# Reshaping a minibinder for a Solanum germin-like protein

The target was a germin-like protein from Solanum, and the binder was an 80-residue miniprotein. All structures and changes in binding described here were predicted by computation, and none was checked by measurement.

Target sequence: MLTTYRAQHSGISLVQIDYAPYGLNPPHTHPRGTEVLTVLEGTLYVGFVLSNPGPNMKNKLFTKILHPGDVFVFPIGLIHFQFNVGKTKAVAFLWT

Starting design: NLRKTLMESLPEIEKVPDEVITENSEPGVRIRIYDLDTGTVKTYYYEPPAPPFKSKEEYKKWLREQLERILELIEELANQ

Folding the sequences together gives this model.
């Protein structure tokens, strides 16, 4: 079984995300790794969904507005999104 | 209850533009993945640009539509 780090020679990924004005990274999931996001430029409206165990458990959405220098953690496996609600670009880095 | 959380954010996220929004030709989201072992960079373009807004009313309508899209996608993913 190959691990999530099956490219075991490719270490931690550094990801830069550029959000155009009004750009939406729509709700999605990753099957691995807690993600740490830091905002370098602009403002981001972000959120993730907390779910209770079980098929009929209610979901709860946690949201926040991030400014340059803010750090936000997206817990492993949770549905999350980022939305540049402003008229200027936003830039974030993401560590996985 | 997810809808209420999203709609309660409106006062904080609604940044009504002072003037008519011009055409936005950039992709909505650009993602660059740096492979720190090789020094290579992969670039992905996602999501269409937002449409130009011709009025404050059009912007407000569009913003609410985006929150509805967020809700719909959350519900869709949560039901997988």

The binder began with a strand paired against target residues L14 to A20. Its first helix lay across target Y45 and L61, while its second ran from target Y22 and F83 to P27 and I79. Each trial was compared with the working design, the best up to that point.

## Trial 1: D37E

Binder loop residue D37 touched target H9 and hydrogen-bonded to the backbone of S10 and G11. Carrying D37E, the binder was predicted to bind much like the working design, which stayed in place. The longer glutamate made no steady contact, suggesting that those interactions contributed little.

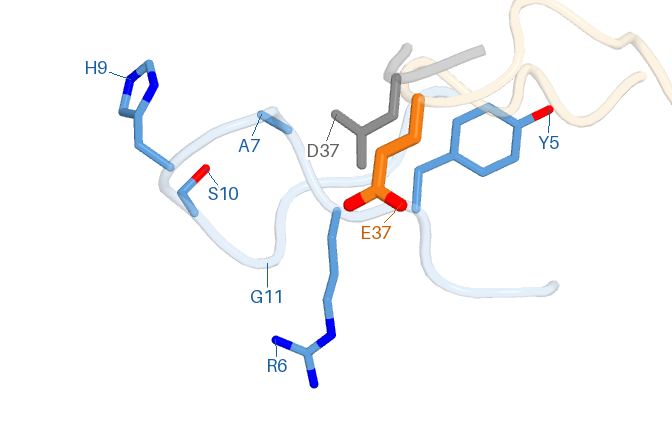
Binder D37E near target H9, S10 and G11, with the old side chain gray, the new one orange and target residues blue. Each close-up shows one of several predicted models, with close polar atoms joined by dashes; only those that persist from model to model count as bonds in the text.

## Trial 2: F53M and W62D

Binder F53, in a loop, lay against target Y22, and W62, in the second helix, covered Y22 and F83. With both changes applied, modelled binding weakened, and they were dropped. M53 still reached Y22, but D62 lost both partners. A small, charged side chain is probably a poor cover for aromatic rings, although the methionine may share responsibility.

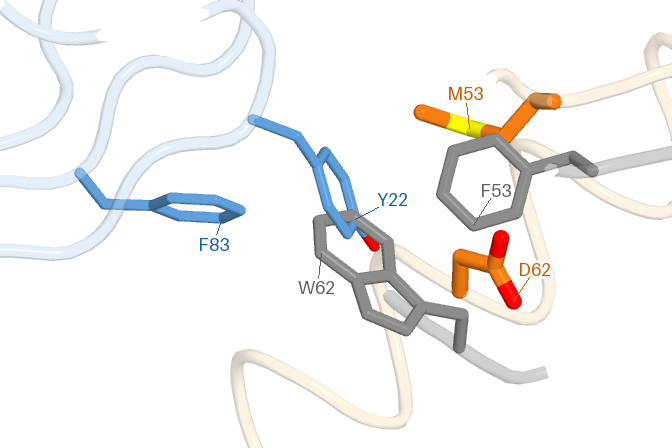
Binder W62D and F53M beside target Y22 and F83.

## Trial 3: L2V and A78L

Binder L2, in the first helix, rested on target N59, K60 and L61, while A78, in the second, only grazed N59 and I79. The predicted advantage went to the variant, which became the working design. V2 kept only L61, but L78 settled against N59 and I79. Leucine plausibly filled space that alanine had left open, though neither change was tested alone.

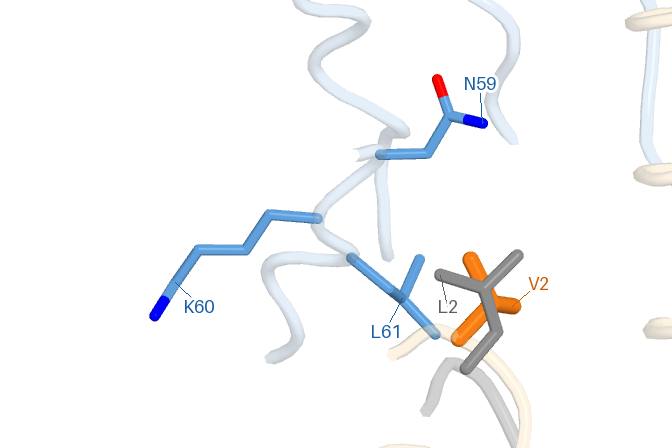
Binder L2V beside target N59, K60 and L61.

## Trial 4: N1D and W62F

The binder's terminal N1 brushed target N59, and W62 lay on target Y22 and F83. Computed binding strength was lower than for the working design, so the pair was set aside. D1 remained marginal and F62 kept both aromatic partners. The smaller ring may have covered them less fully, but an effect of the new charge could not be excluded.

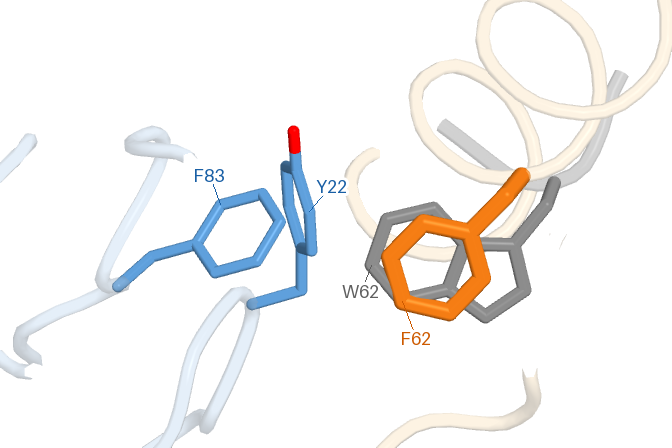
Binder W62F with target Y22 and F83.

## Trial 5: T22L and R32F

Binder loop residue T22 had no steady contact, whereas strand residue R32 paired with the backbone of target Q16 and leaned on that residue. Predicted affinity was severely compromised, and the variant was discarded. It gave no reliable pose from which to read contacts. Phenylalanine may have suited the polar surroundings of Q16 poorly, or leucine may have disturbed the loop.

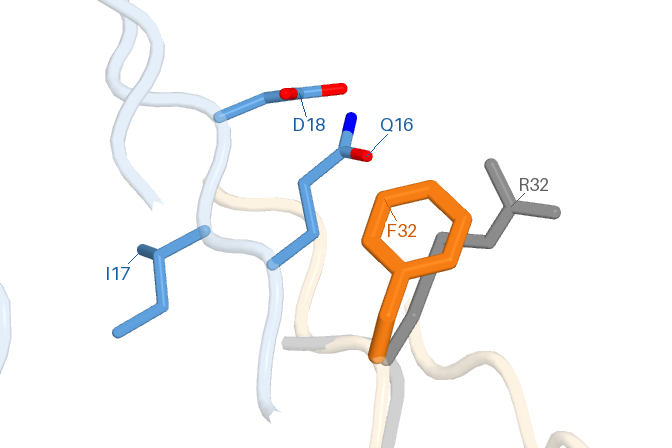
Binder R32F with target Q16, I17 and D18.

## Trial 6: I13W

Binder I13, in the first helix, nestled among target Y45, I65 and V85. Predicted affinity for I13W went down, and isoleucine stayed. Of those partners, tryptophan retained only V85. Its broad, rigid ring probably could not fit where the compact branched side chain had.

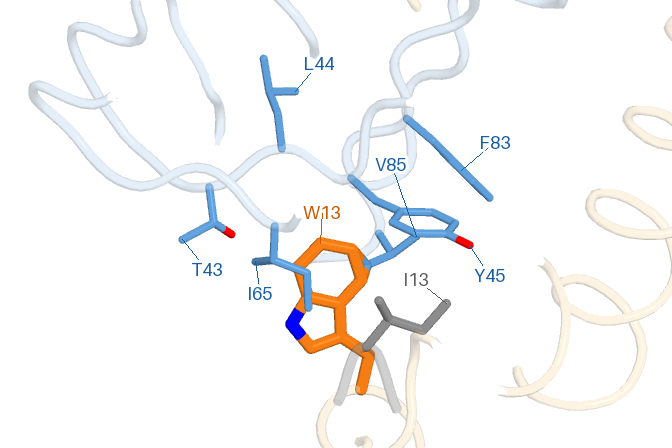
Binder I13W with target residues including Y45, I65 and V85.

## Trial 7: Y34L and A50Q

Binder strand residue Y34 paired with and packed against target L14, and loop residue A50 touched target Y22. Carrying both changes, the binder was expected to bind less well, so neither was kept. L34 preserved the L14 interactions, but Q50 left Y22, and binder E47 lost target P26. This hinted that a long polar side chain unsettled the loop, without clearing Y34L.

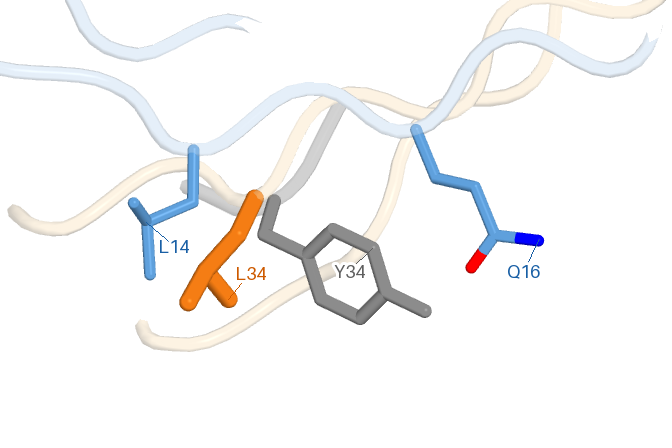
Binder Y34L beside target L14 and Q16.

## Trial 8: E19D

Binder E19 sat in a loop with no steady target partner. With E19D applied, predicted binding was essentially unchanged, and the working design stood. D19 did form a salt bridge with target K87. Exposed ion pairs often gain little over their interactions with water, which may explain the tie.

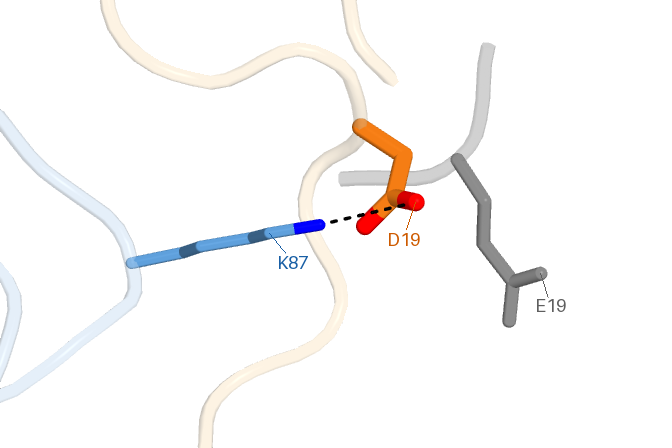
Binder E19D near target K87, with the old binder laid onto the new pose.

## Trial 9: I33V

Binder strand residue I33 lay against target V15. The computed comparison of I33V with the working design was about even, and isoleucine was retained. Valine kept the V15 contact. Both residues are hydrophobic and branched in a way that suits strands, so the extra carbon apparently mattered little.

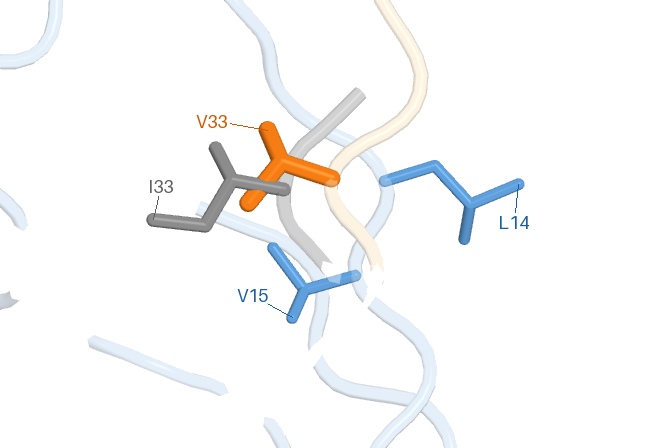
Binder I33V beside target L14 and V15.

## Trial 10: P17G

Binder P17, in the loop after the first helix, barely reached target K87. Modelled binding for P17G came out weaker than for the working design, and the change was rejected. Glycine merely skimmed target V85. It probably loosened the loop without offering any side-chain interaction in return.

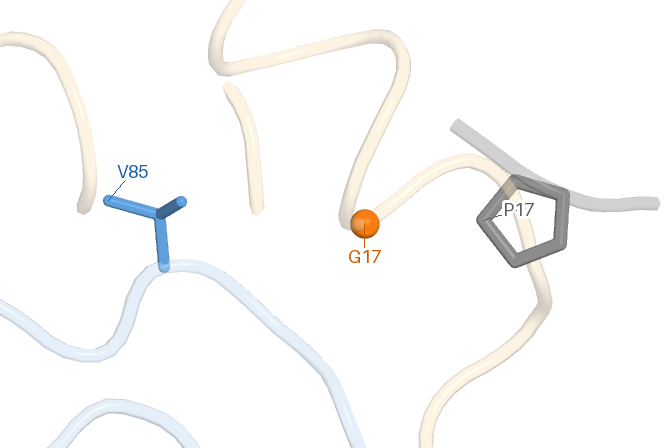
Binder P17G near target V85, with the old binder laid onto the new pose.

## Trial 11: S9D and A50P

Binder S9, in the first helix, touched and hydrogen-bonded to target Y45, while loop residue A50 met target Y22. Predicted affinity improved, and both changes entered the working design. D9 held Y45 and added a hydrogen bond to target T63, and P50 stayed on Y22. A carboxylate can accept bonds from both hydroxyls, and proline may have steadied the loop against the ring. Their separate contributions remained unknown.

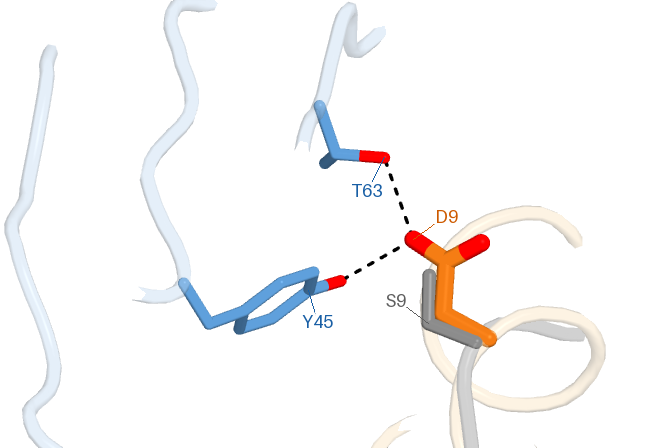
Binder S9D with target Y45 and T63.

## Trial 12: P17N

Binder P17 now made only glancing contact with target V85. Predicted affinity for P17N went up, and it was carried forward. N17 hydrogen-bonded to the backbone of target V85 and K87 and packed against G86 and K87. Its amide likely anchored the loop as neither proline nor glycine could.

The pose also shifted, and the strand pairing slid by two residues. Binder R30 now paired with target A20, R32 with D18, Y34 with Q16 and L36 with L14, so the gain may not have been purely local.

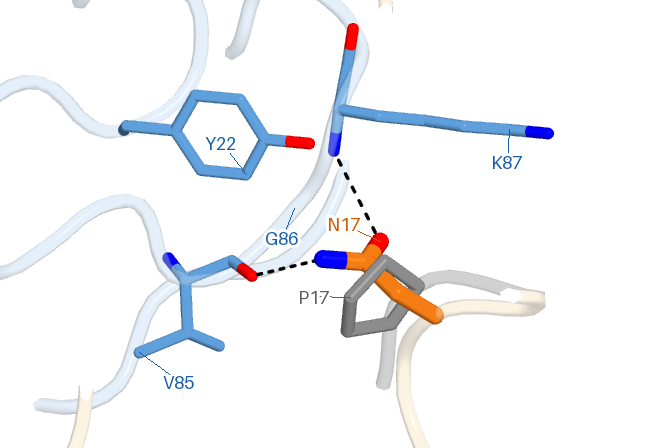
Binder P17N with target Y22, V85, G86 and K87.

## Trial 13: I33T and I74Y

Binder strand residue I33 now touched target I17, and I74, in the second helix, sat among target P27, V49 and F81. Carrying both changes, the binder was predicted to bind far worse, and they were abandoned. T33 kept I17. Y74 kept its partners, added target L61 and I79, and hydrogen-bonded to the I79 backbone, while binder L77 lost target H28. Tyrosine may have crowded the site, or threonine may have been too polar for I17.

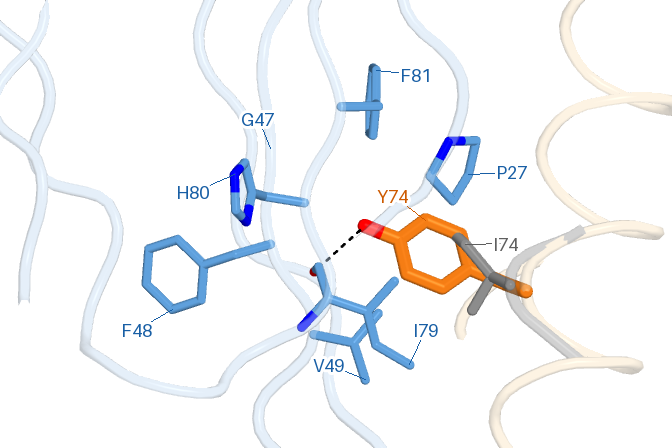
Binder I74Y with target residues including P27, V49, I79 and F81.

## Trial 14: Y34M and I74V

Binder Y34 paired with target Q16 and lay over Q16 and D18, while I74 contacted target P27, V49 and F81. With these changes applied, computed binding weakened sharply, and the working design was kept. V74 no longer reached F81. M34 paired with target L14, as in the earlier strand register, and binder R30 lost target A20. Either an underfilled hydrophobic site or the slipped strand could have been responsible.

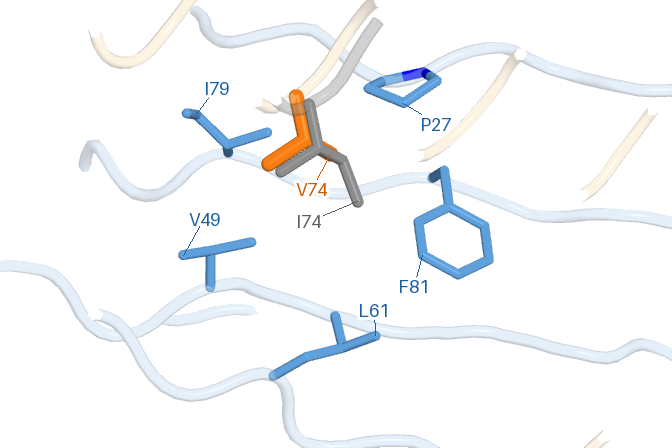
Binder I74V with target P27, V49, L61, I79 and F81.

## Trial 15: L36A and R69E

Binder L36, just beyond the strand, paired with and packed against target L14, whereas R69, in the second helix, had no steady partner. The prediction favored the working design, which was retained. Neither new residue held a steady contact, the pose shifted, and binder R30 lost its pairing with target A20. Leucine may have secured the end of the strand, though the charge reversal could also have mattered.

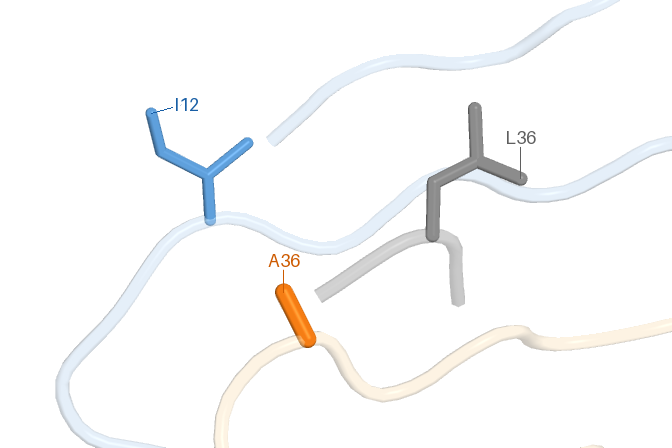
Binder L36A near target I12, with the old binder laid onto the new pose.

## Trial 16: V2W and L77W

Binder V2, in the first helix, touched target L61, and L77, in the second, rested on target P27, H28 and I79. Predicted binding strength was far below that of the working design, and neither change was kept. W2 spread over target V49 and N59 to L61, while W77 kept I79 but traded P27 and H28 for T29. The pose shifted, again breaking the pairing of binder R30 with target A20. The bulky rings probably displaced the binder.

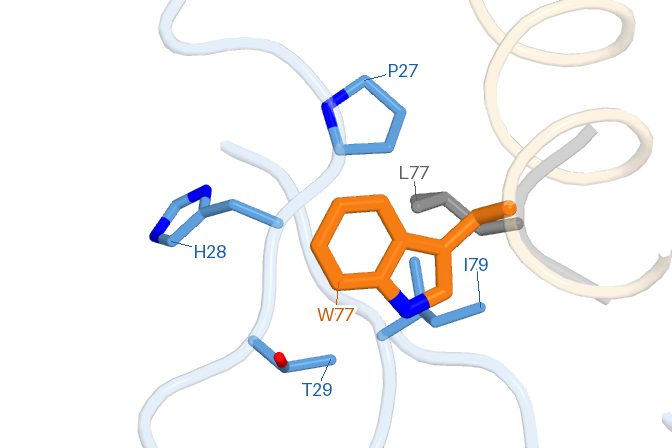
Binder L77W with target P27, H28, T29 and I79.

## The final design

The best design emerged in trial 12 and carried L2V, S9D, P17N, A50P and A78L. It was predicted to bind far better than the start, with a confidently modelled interface.

Final design: NVRKTLMEDLPEIEKVNDEVITENSEPGVRIRIYDLDTGTVKTYYYEPPPPPFKSKEEYKKWLREQLERILELIEELLNQ

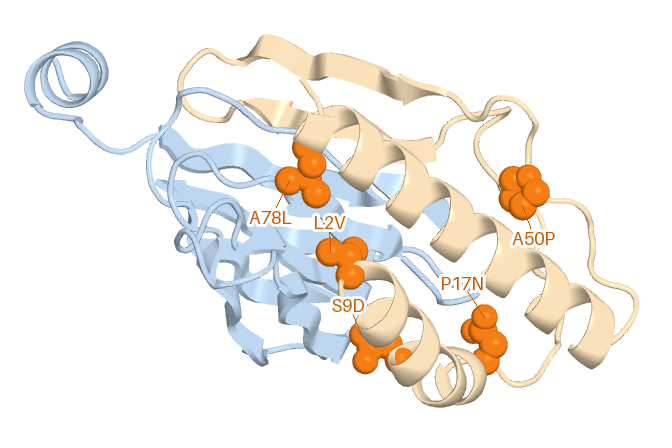
The whole final complex, with the target pale blue, the binder pale orange and side chains that differ from the start as orange spheres.

## What this target wants

The predictions favored a binder strand, continuing to L36, paired along target L14 to A20, with hydrophobic packing from both helices. That meant a compact branched residue at binder 13 for target Y45 and V85, and tryptophan at 62 for target Y22 and F83. Medium aliphatic side chains at binder 74, 77 and 78 suited the patch around target P27, V49 and I79. The best design also had a small valine at 2 against target L61 and proline at 50 against Y22.

Favored polar residues were asparagine at binder 17, bonding to the backbone of target V85 and K87, and aspartate at 9, bridging target Y45 and T63. Only the asparagine was tested alone.

The predictions argued against tryptophan at binder 13 and glycine at 17. Less certainly, since these changes came in pairs, they disfavored large aromatics at 2, 32, 74 and 77, smaller side chains at 36, 62 and 74, and replacing Y34. Extra contacts did not ensure better predicted binding, particularly when the strand pairing slipped out of its final register.